# Fitting an antibody to a plasmid stabilization protein

The binder covers a largely helical surface of a bacterial plasmid stabilization system protein, where exposed aromatic and aliphatic side chains lie among polar ones. It is an antibody Fv whose heavy variable domain (VH) makes most of the contacts, with the light domain (VL) at one edge. All structures and binding effects here are computed and would need confirming by experiment.

Target: MHNIFYTPQAQKDLADIRDFIEKNDPEIAIKVIETIFFYINNLSLFPHIGKQSNSQLWCREIIEPTFRYRIIYEYDGTHVRVVAIFKYKNM

Starting binder: VH: QVQLVQSGPEVKKPGASVKVSCKASGYTFNDHPISWVRQAPGQGLEWLGWIMPVYDKPNYAQKFQGRVTMTTDTSTSTASMELRSLRSDDTAVYYCARERLIVLDISEMKYTYALDPWGQGTLVTVSS VL: DIQMTQSPVSLSASVGDRVTITCRASQSIGKNLNWYQQKPGRAPKLLIYYASRLHTGGPSRFSGRGSETEFSLTISSLQPEDFATYYCQQLDPTTSTFGQGTKLEIK

The predicted pose of the binder on its target:
């Protein structure tokens, strides 16, 4: 299993997501965060499952499909580093 | 309300196979693994493995490698477990349970896992 | 694999008693330990997660404590409905191990 690290930006993204949603629905905010963590934690077992970036070495992404978040991470063969988390756009 | 409803009891002869199903409702099926756990009469709980529906990827307990197959059907929100080459000591109640990730502290990226809820159980009896 | 050892295997106690059930892990598991309650003929039910967090809807007379390798479940004032078998569980992304269970008999 691979250890998962979070950059300061990814940590801020999670807090911002929680804070934005919980203003209207605290139970939904918890569910969103738990779902995002579920998909991030799958990377400890399957670090290659994310789509590799053509423009950045080691940069990959996965989609959290229920609430439609994009999760950007780096994988160097040993460590998984979550870089950013944001809402998936349909553009 | 989150619910797991299992298929009915089975009676089998040694050497046969059994398939137990578990239909989920009240949550997003793909976002949670399903664990399978059995309990022989008067005995404790024994974990058989889990399956991750979103990737259709099982992870089996070593004792059951080669005899168990776990699958999911996301269109019906159903998990299934098949145990082959049955023996009398496979007589047990078989449970499915949803694996939950529970957030403890977002700022420290801290969470844990638990099984909640459990299905009602399926009695499988293997007798000559 | 991590071994989980519960003690006692069975316990008789009276209504109103304070009871404690222990669980030991063969190696450190931090606080990643759950407790389940199983009443006769029923499926197990999550009672305590993360060693000490009471699951929603659980009675406040139940508490958990411990870390690393030594854990306990305490019922502060035993009620008739607490007749059950209690299981500790270590759960990680790759494996799960249950203790052998502690049967609590009231009377």
């Amino acid at each position: 299993m691979h250890n998962i690290f979070y950059t300061p930006q990814a940590q801020k993204d999670l807090a911002d997501i929680r804070d934005f949603i919980e203003k209207n629905d605290p139970e939904i905010a918890i569910k969103v965060i738990e779902t995002i963590f579920f998909y991030i934690n799958n990377l400890s077992l399957f670090p290659h499952i994310g789509k590799q970036s053509n423009s950045q070495l080691w940069c990959r992404e996965i989609i959290e499909p229920t609430f439609r978040y994009r999760i950007i991470y780096e994988y160097d063969g040993t460590h998984v580093r979550v870089v950013a988390i944001f809402k998936y756009k349909n553009m | 309300q989150v619910q797991l409803v299992q298929s009915g009891p089975e009676v089998k002869k040694p050497g046969a196979s059994v398939k137990v199903s578990c239909k989920a409702s009240g949550y997003t099926f793909n976002d949670h693994p399903i664990s399978w756990v059995r309990q022989a009469p008067g005995q404790g709980l024994e974990w058989l493995g889990w399956i991750m529906p979103v990737y259709d990827k099982p992870n089996y307990a070593q004792k059951f490698q080669g005899r168990v197959t776990m699958t999911t059907d996301t269109s019906t929100s159903t998990a299934s477990m098949e145990l082959r080459s049955l023996r009398s000591d496979d007589t047990a109640v078989y449970y499915c349970a949803r694996e939950r990730l529970i957030v403890l502290d977002i700022s420290e990226m801290k969470y844990t896992y638990a099984l909640d809820p459990w299905g009602q159980g399926t009695l499988v009896t293997v007798s000559s | 694999d991590i071994q989980m050892t519960q003690s006692p295997v069975s316990l008789s106690a009276s209504v109103g008693d304070r009871v404690t059930i222990t669980c030991r892990a063969s190696q450190s598991i931090g606080k990643n330990l759950n407790w389940y309650q199983q009443k006769p003929g029923r499926a197990p039910k999550l009672l305590i997660y993360y060693a000490s967090r009471l699951h929603t809807g659980g009675p406040s007379r139940f508490s958990g404590r411990g870390s690393e390798t030594e854990f306990s479940l305490t019922i502060s004032s035993l009620q008739p409905e607490d007749f059950a078998t209690y299981y500790c569980q270590q759960l990680d992304p790759t494996t799960s191990t249950f203790g052998q269970g502690t049967k609590l008999e009231i009377k």

Numbering is sequential along each chain and follows no antibody scheme. Binder residues are marked VH or VL; unmarked residues belong to the target.

## 1. VH Met109→Ile/Tyr113→Arg

In the CDR-H3 loop, VH Met109 rests against Tyr6, Gln11, Leu14 and Phe37, while VH Tyr113 grazes Asn41. With these changes, predicted binding suffers, so the start remains the running best. Isoleucine loses Leu14, and arginine still only grazes Asn41. The lost packing may matter, but the two effects cannot be separated.

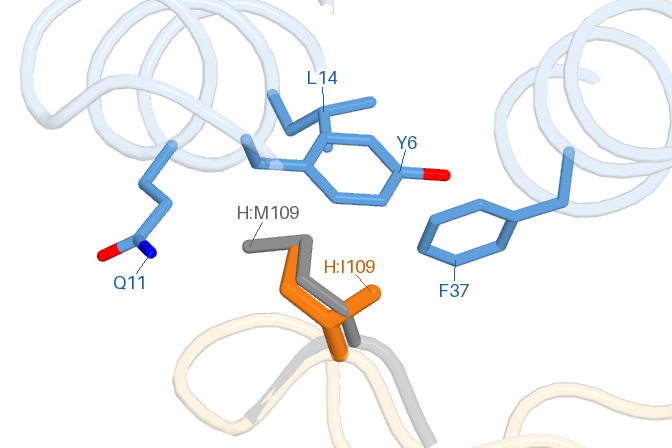
VH Met109→Ile, with the old side chain gray, the new one orange, and target Tyr6, Gln11, Leu14 and Phe37 blue. These views use one predicted model apiece and draw its polar contacts as dashes; the text goes by what most predictions agree on, which may be fewer bonds.

## 2. VH Leu101→Asp

VH Leu101, also in CDR-H3, lies against Glu34, Phe37 and Phe38. If tested, this variant should come out far behind the running best. No reliable bound arrangement emerges. A carboxylate is probably unwelcome beside two phenyl rings and the negative charge of Glu34.

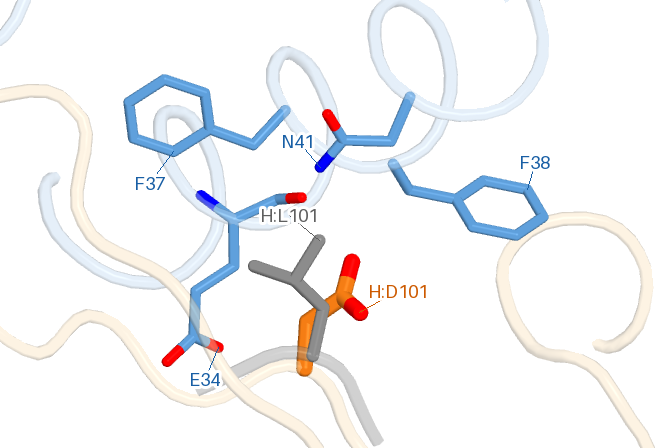
VH Leu101→Asp, overlaid on the earlier pose beside target Glu34, Phe37 and Phe38.

## 3. VH Asp31→Glu

In CDR-H1, VH Asp31 leans on Tyr39 and hydrogen-bonds to it and Thr66, despite the like charge of nearby Glu64. With glutamate, the binder is predicted to rank far below the running best. Its placement becomes uncertain. Since the charge is unchanged, the extra methylene may spoil the hydrogen-bond geometry.

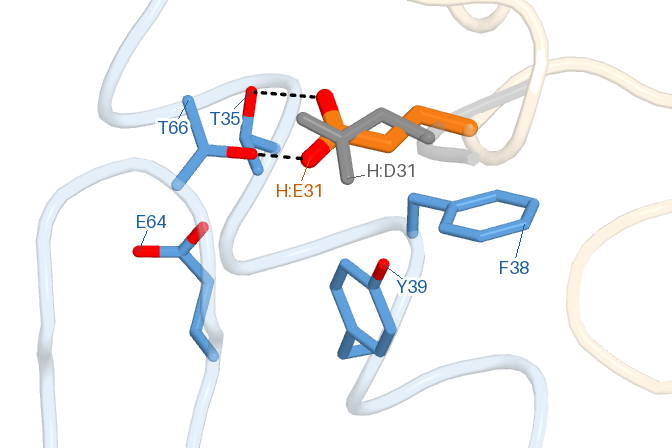
VH Asp31→Glu near target Tyr39, Glu64 and Thr66.

## 4. VH Val103→Thr

VH Val103 in CDR-H3 nestles against Ile33, Glu34 and Phe37, and its backbone hydrogen-bonds to Glu34. After the change, the binder is expected to hold on far more loosely than the running best. It cannot be placed with confidence. Threonine nearly matches valine in shape, suggesting that a hydroxyl is costly in this largely nonpolar spot.

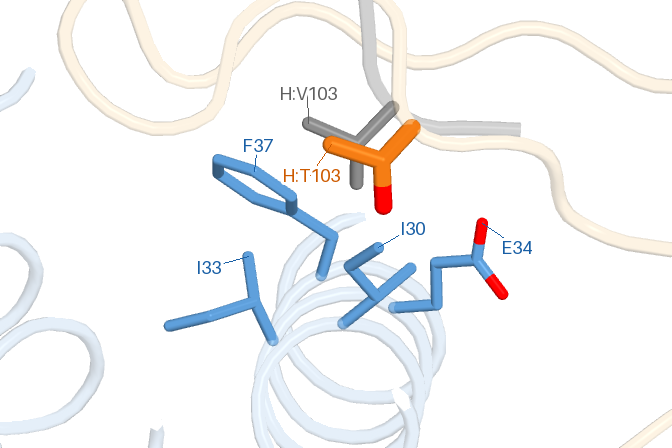
VH Val103→Thr, overlaid on the earlier pose beside target Ile33, Glu34 and Phe37.

## 5. VH Asn30→Tyr/Pro33→Gly

In CDR-H1, VH Asn30 brushes Phe38 and Tyr39, and VH Pro33 sits on Phe38. Here computed binding suffers. The tyrosine reaches Pro65 and makes a backbone hydrogen bond to Tyr39, but glycine hardly meets Phe38. Lost packing and a floppier loop may outweigh the gains.

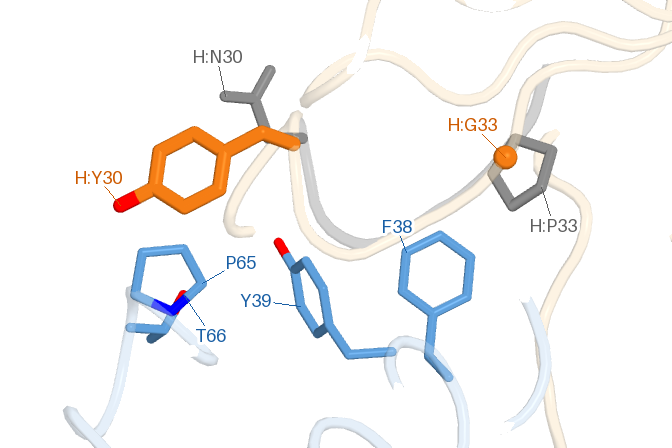
VH Asn30→Tyr/Pro33→Gly with target Phe38, Tyr39 and Pro65.

## 6. VH Met52→Leu/Met109→Ile/Tyr113→Arg and VL Pro93→Glu

The changes from variant 1 return with two others. VH Met52 in CDR-H2 touches Phe38, Asn42 and Phe46, and VL Pro93 in CDR-L3 touches Met1. This combination is expected to come out ahead, and it becomes the running best.

Leucine and glutamate keep their predecessors' partners, while the repeated pair behaves as before. Because that pair fares worse alone, the benefit presumably comes from VH Leu52, VL Glu93 or both, though the contacts do not show why.

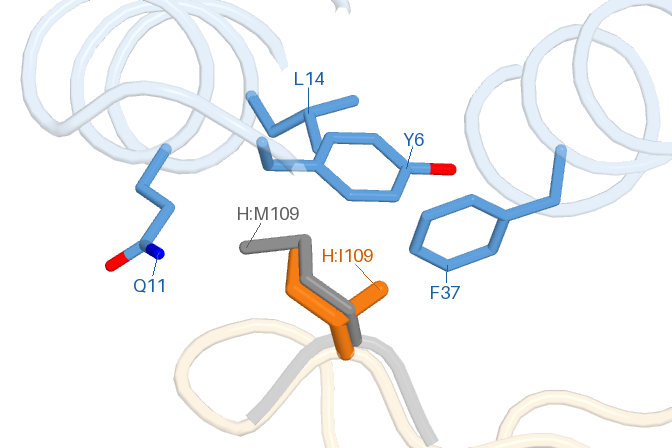
VH Met109→Ile among target Tyr6, Gln11, Leu14 and Phe37.

## 7. VH Ile109→Tyr and VL Glu93→Val

VH Ile109 contacts Tyr6, Gln11 and Phe37, and VL Glu93 contacts Met1. With both replaced, the binder ranks far below the running best in the prediction. Tyrosine adds Leu14 and valine adds Leu45, but VH Ile106 loses Leu14. The ring may crowd its neighbor, or the glutamate may be missed; new contacts need not mean a better fit.

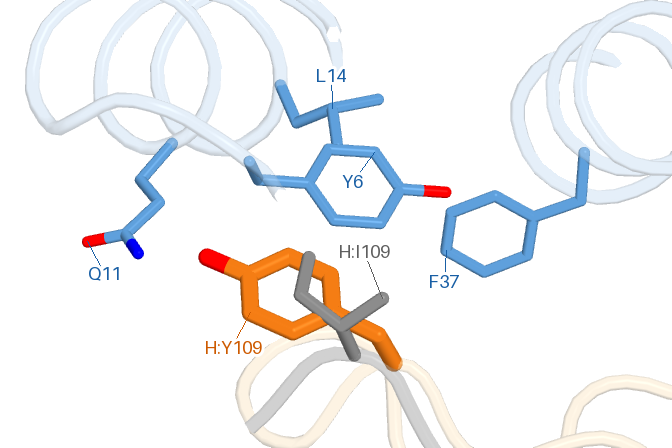
VH Ile109→Tyr among target Tyr6, Gln11, Leu14 and Phe37.

## 8. VH Leu101→Pro/Ile106→Leu/Ile109→Val/Tyr111→Gln

Along CDR-H3, VH Leu101, VH Ile109 and VH Tyr111 gather around Phe37, the tyrosine also touching and hydrogen-bonding to Asn41. VH Ile106 meets Leu14, Arg18 and Ile33. After these changes, the modelled grip is far looser than the running best's.

All four replacements touch Phe37, and glutamine keeps the Asn41 bond without the packing there. However, VH Val103 loses Glu34, backbone bond included, and VH Leu52 loses Asn42. The changes may together reshape the loop.

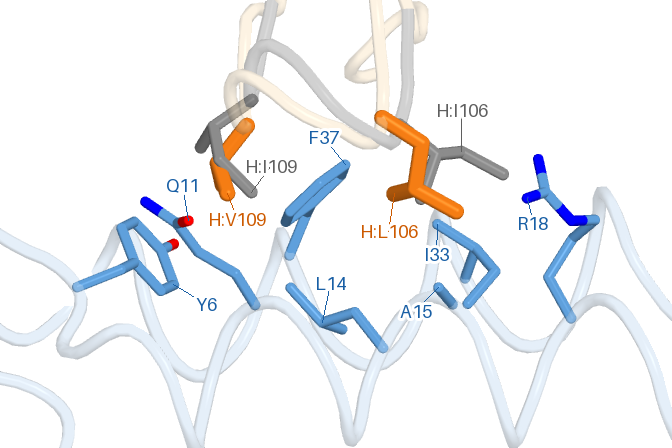
VH Ile106→Leu/Ile109→Val with target Tyr6, Leu14, Arg18, Ile33 and Phe37.

## 9. VH Tyr55→Gly/Leu101→Val

VH Tyr55 in CDR-H2 lies against Asn42 and Ile49, and VH Leu101 against Glu34 and Phe37. Predicted binding suffers badly. Glycine makes no lasting contact, valine trades both partners for Phe38, and VH Val54 loses Tyr39. One or both replacements are probably too short.

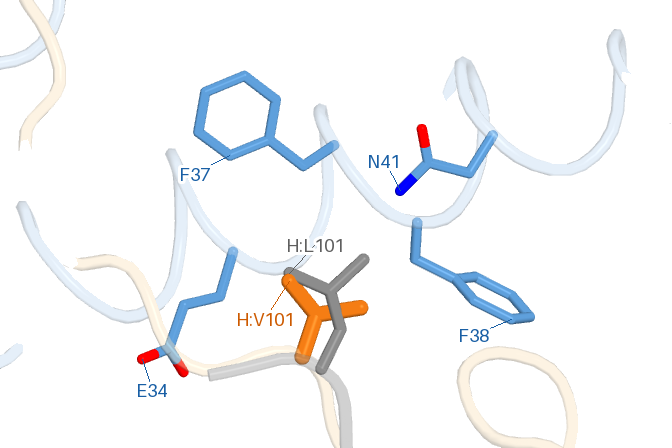
VH Leu101→Val near target Glu34, Phe37 and Phe38.

## 10. VL Asp92→Thr

VL Asp92 in CDR-L3 has no consistent target partner. If tested, the variant should come out about level with the running best. Threonine finds no partner either, which likely explains the result, and the change is not kept.

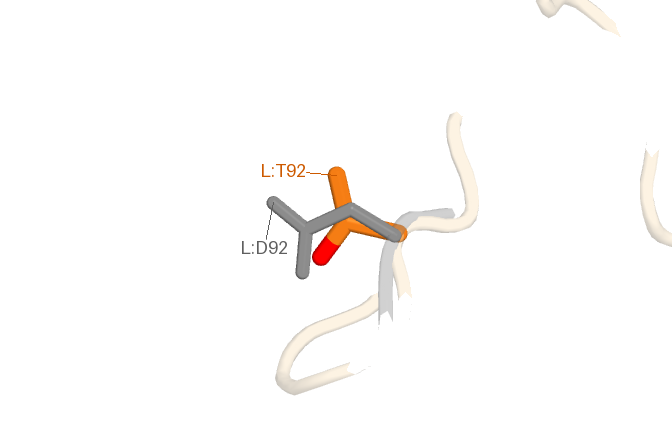
VL Asp92→Thr, with no target residue near enough to draw.

## 11. VH Pro33→Leu

VH Pro33 rests on Phe38. With leucine, the binder is predicted to rank above the running best and takes its place. Phe38 remains the only partner. A larger aliphatic side chain may cover the ring better, consistent with glycine's scant contact in variant 5.

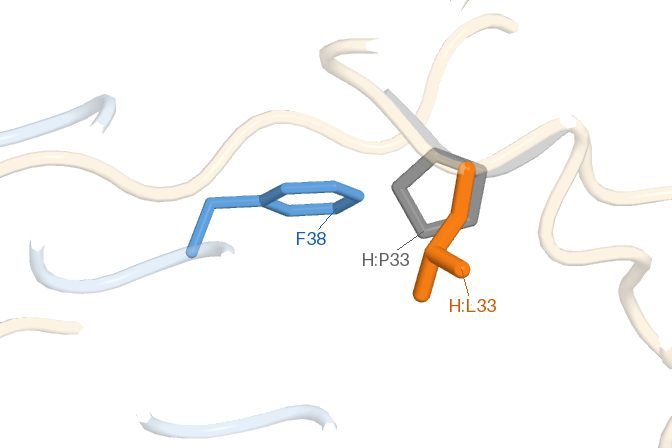
VH Pro33→Leu beside target Phe38.

## 12. VH Tyr55→Leu/Glu99→Gln

VH Tyr55 now touches only Ile49, and VH Glu99 in CDR-H3 has no stable contact. After these changes, the binder is expected to hold on more tightly, and both are carried forward.

Leucine meets Phe46 as well as Ile49, while glutamine remains unengaged. VH Arg113 and VL Glu93 gain hydrogen bonds to Asn41, though VH Leu101 loses Glu34. Better nonpolar fit, removal of a charge or both could be responsible.

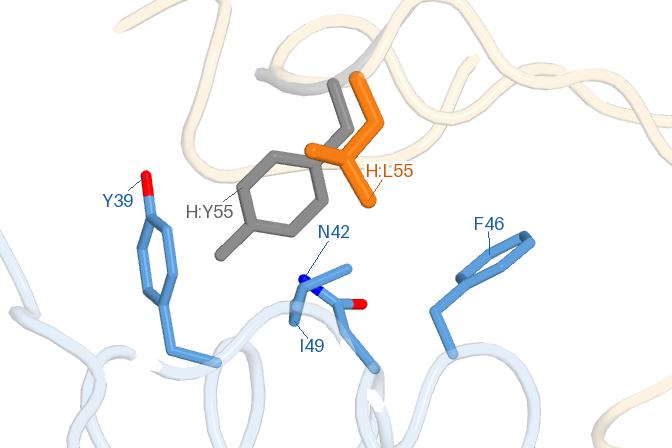
VH Tyr55→Leu near target Asn42, Phe46 and Ile49.

## 13. VH Trp50→Phe/Leu101→Ser/Val103→Lys/Arg113→Leu

VH Trp50 in CDR-H2 covers Leu45, VH Leu101 and VH Val103 share Phe37, and VH Arg113 bonds to Asn41. With all four changed, computed binding suffers severely. No dependable complex emerges. Polar groups beside Phe37 echo variants 2 and 4, although the smaller ring and the missing arginine may also contribute.

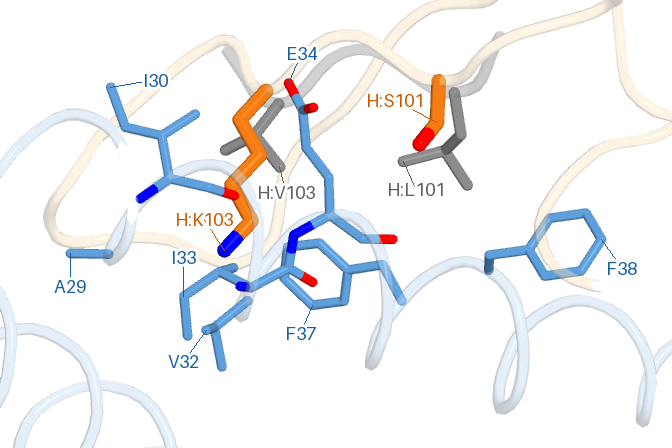
VH Leu101→Ser/Val103→Lys, overlaid on the earlier pose beside target Ile33, Glu34, Phe37 and Phe38.

## 14. VH Ile106→Val/Ile109→Gly

VH Ile106 meets Leu14, Arg18 and Ile33, while VH Ile109 now meets Tyr6 and Phe37. The variant is expected to come out behind the running best. Valine keeps its partners and VH Leu101 picks up Phe38, but glycine only skims Tyr6 and Phe37. Uncovering those rings is a plausible cost, though neither change is tried alone.

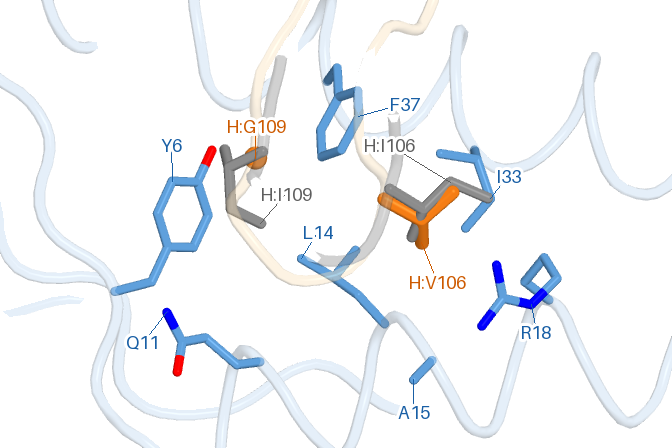
VH Ile106→Val/Ile109→Gly with target Tyr6, Leu14, Arg18, Ile33 and Phe37.

## 15. VH Asp31→Gly

VH Asp31 still hydrogen-bonds to Tyr39 and Thr66. With glycine, the binder's predicted rank falls far below the running best's. Both bonds vanish, leaving faint contact with Phe38 and Tyr39. Together with variant 3, this suggests that aspartate's precise reach outweighs any repulsion from Glu64.

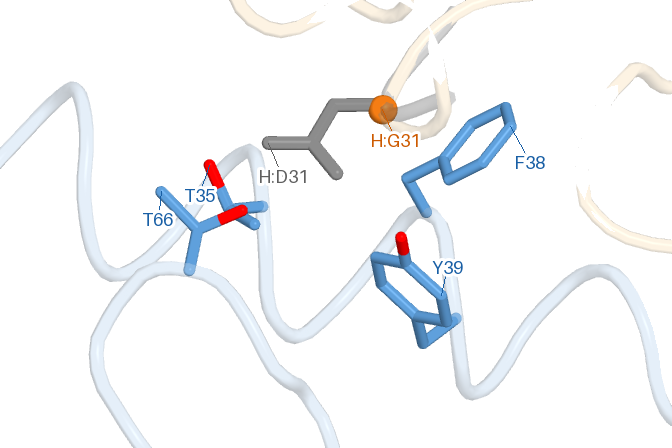
VH Asp31→Gly near target Phe38, Tyr39 and Thr66.

## What this target wants

The best design is variant 12, predicted to bind far better than the start. It carries VH Pro33→Leu/Met52→Leu/Tyr55→Leu/Glu99→Gln/Met109→Ile/Tyr113→Arg and VL Pro93→Glu.

Final binder: VH: QVQLVQSGPEVKKPGASVKVSCKASGYTFNDHLISWVRQAPGQGLEWLGWILPVLDKPNYAQKFQGRVTMTTDTSTSTASMELRSLRSDDTAVYYCARQRLIVLDISEIKYTRALDPWGQGTLVTVSS VL: DIQMTQSPVSLSASVGDRVTITCRASQSIGKNLNWYQQKPGRAPKLLIYYASRLHTGGPSRFSGRGSETEFSLTISSLQPEDFATYYCQQLDETTSTFGQGTKLEIK

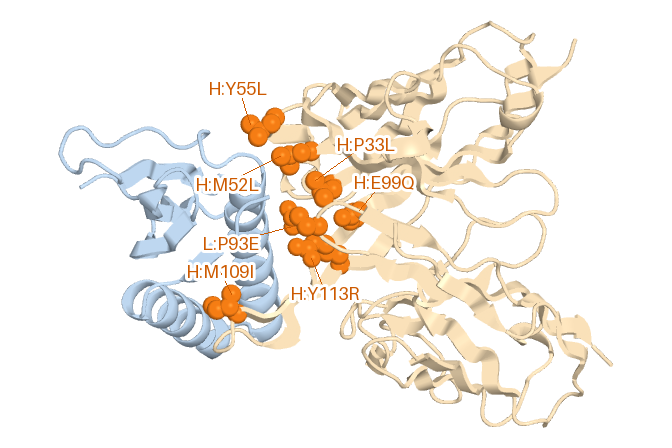
The final complex, with the target pale blue, the binder pale orange and side chains that differ from the start as orange spheres.

The predictions favor medium-sized aliphatic side chains over the target's aromatic rings. VH Leu33 and VH Leu52 cover Phe38, and VH Leu55 spans Phe46 and Ile49. VH Leu101, VH Val103 and VH Ile109 surround Phe37, with VH Ile106 extending the patch to Leu14 and Ile33.

Polar contacts complete the favored design. VH Asp31 bonds to Tyr39 and Thr66, and VH Arg100 forms a salt bridge with Glu34, which also bonds to the VH Val103 backbone. VH Tyr111, VH Arg113 and VL Glu93 converge on Asn41.

Single changes give the clearest guidance: the predictions favor aspartate at VH 31, leucine at VH 33, and keeping polar groups out of VH 101 and VH 103. Combined changes argue more tentatively against glycine at packing positions, a bulky ring at VH 109, and proline or valine at VH 101.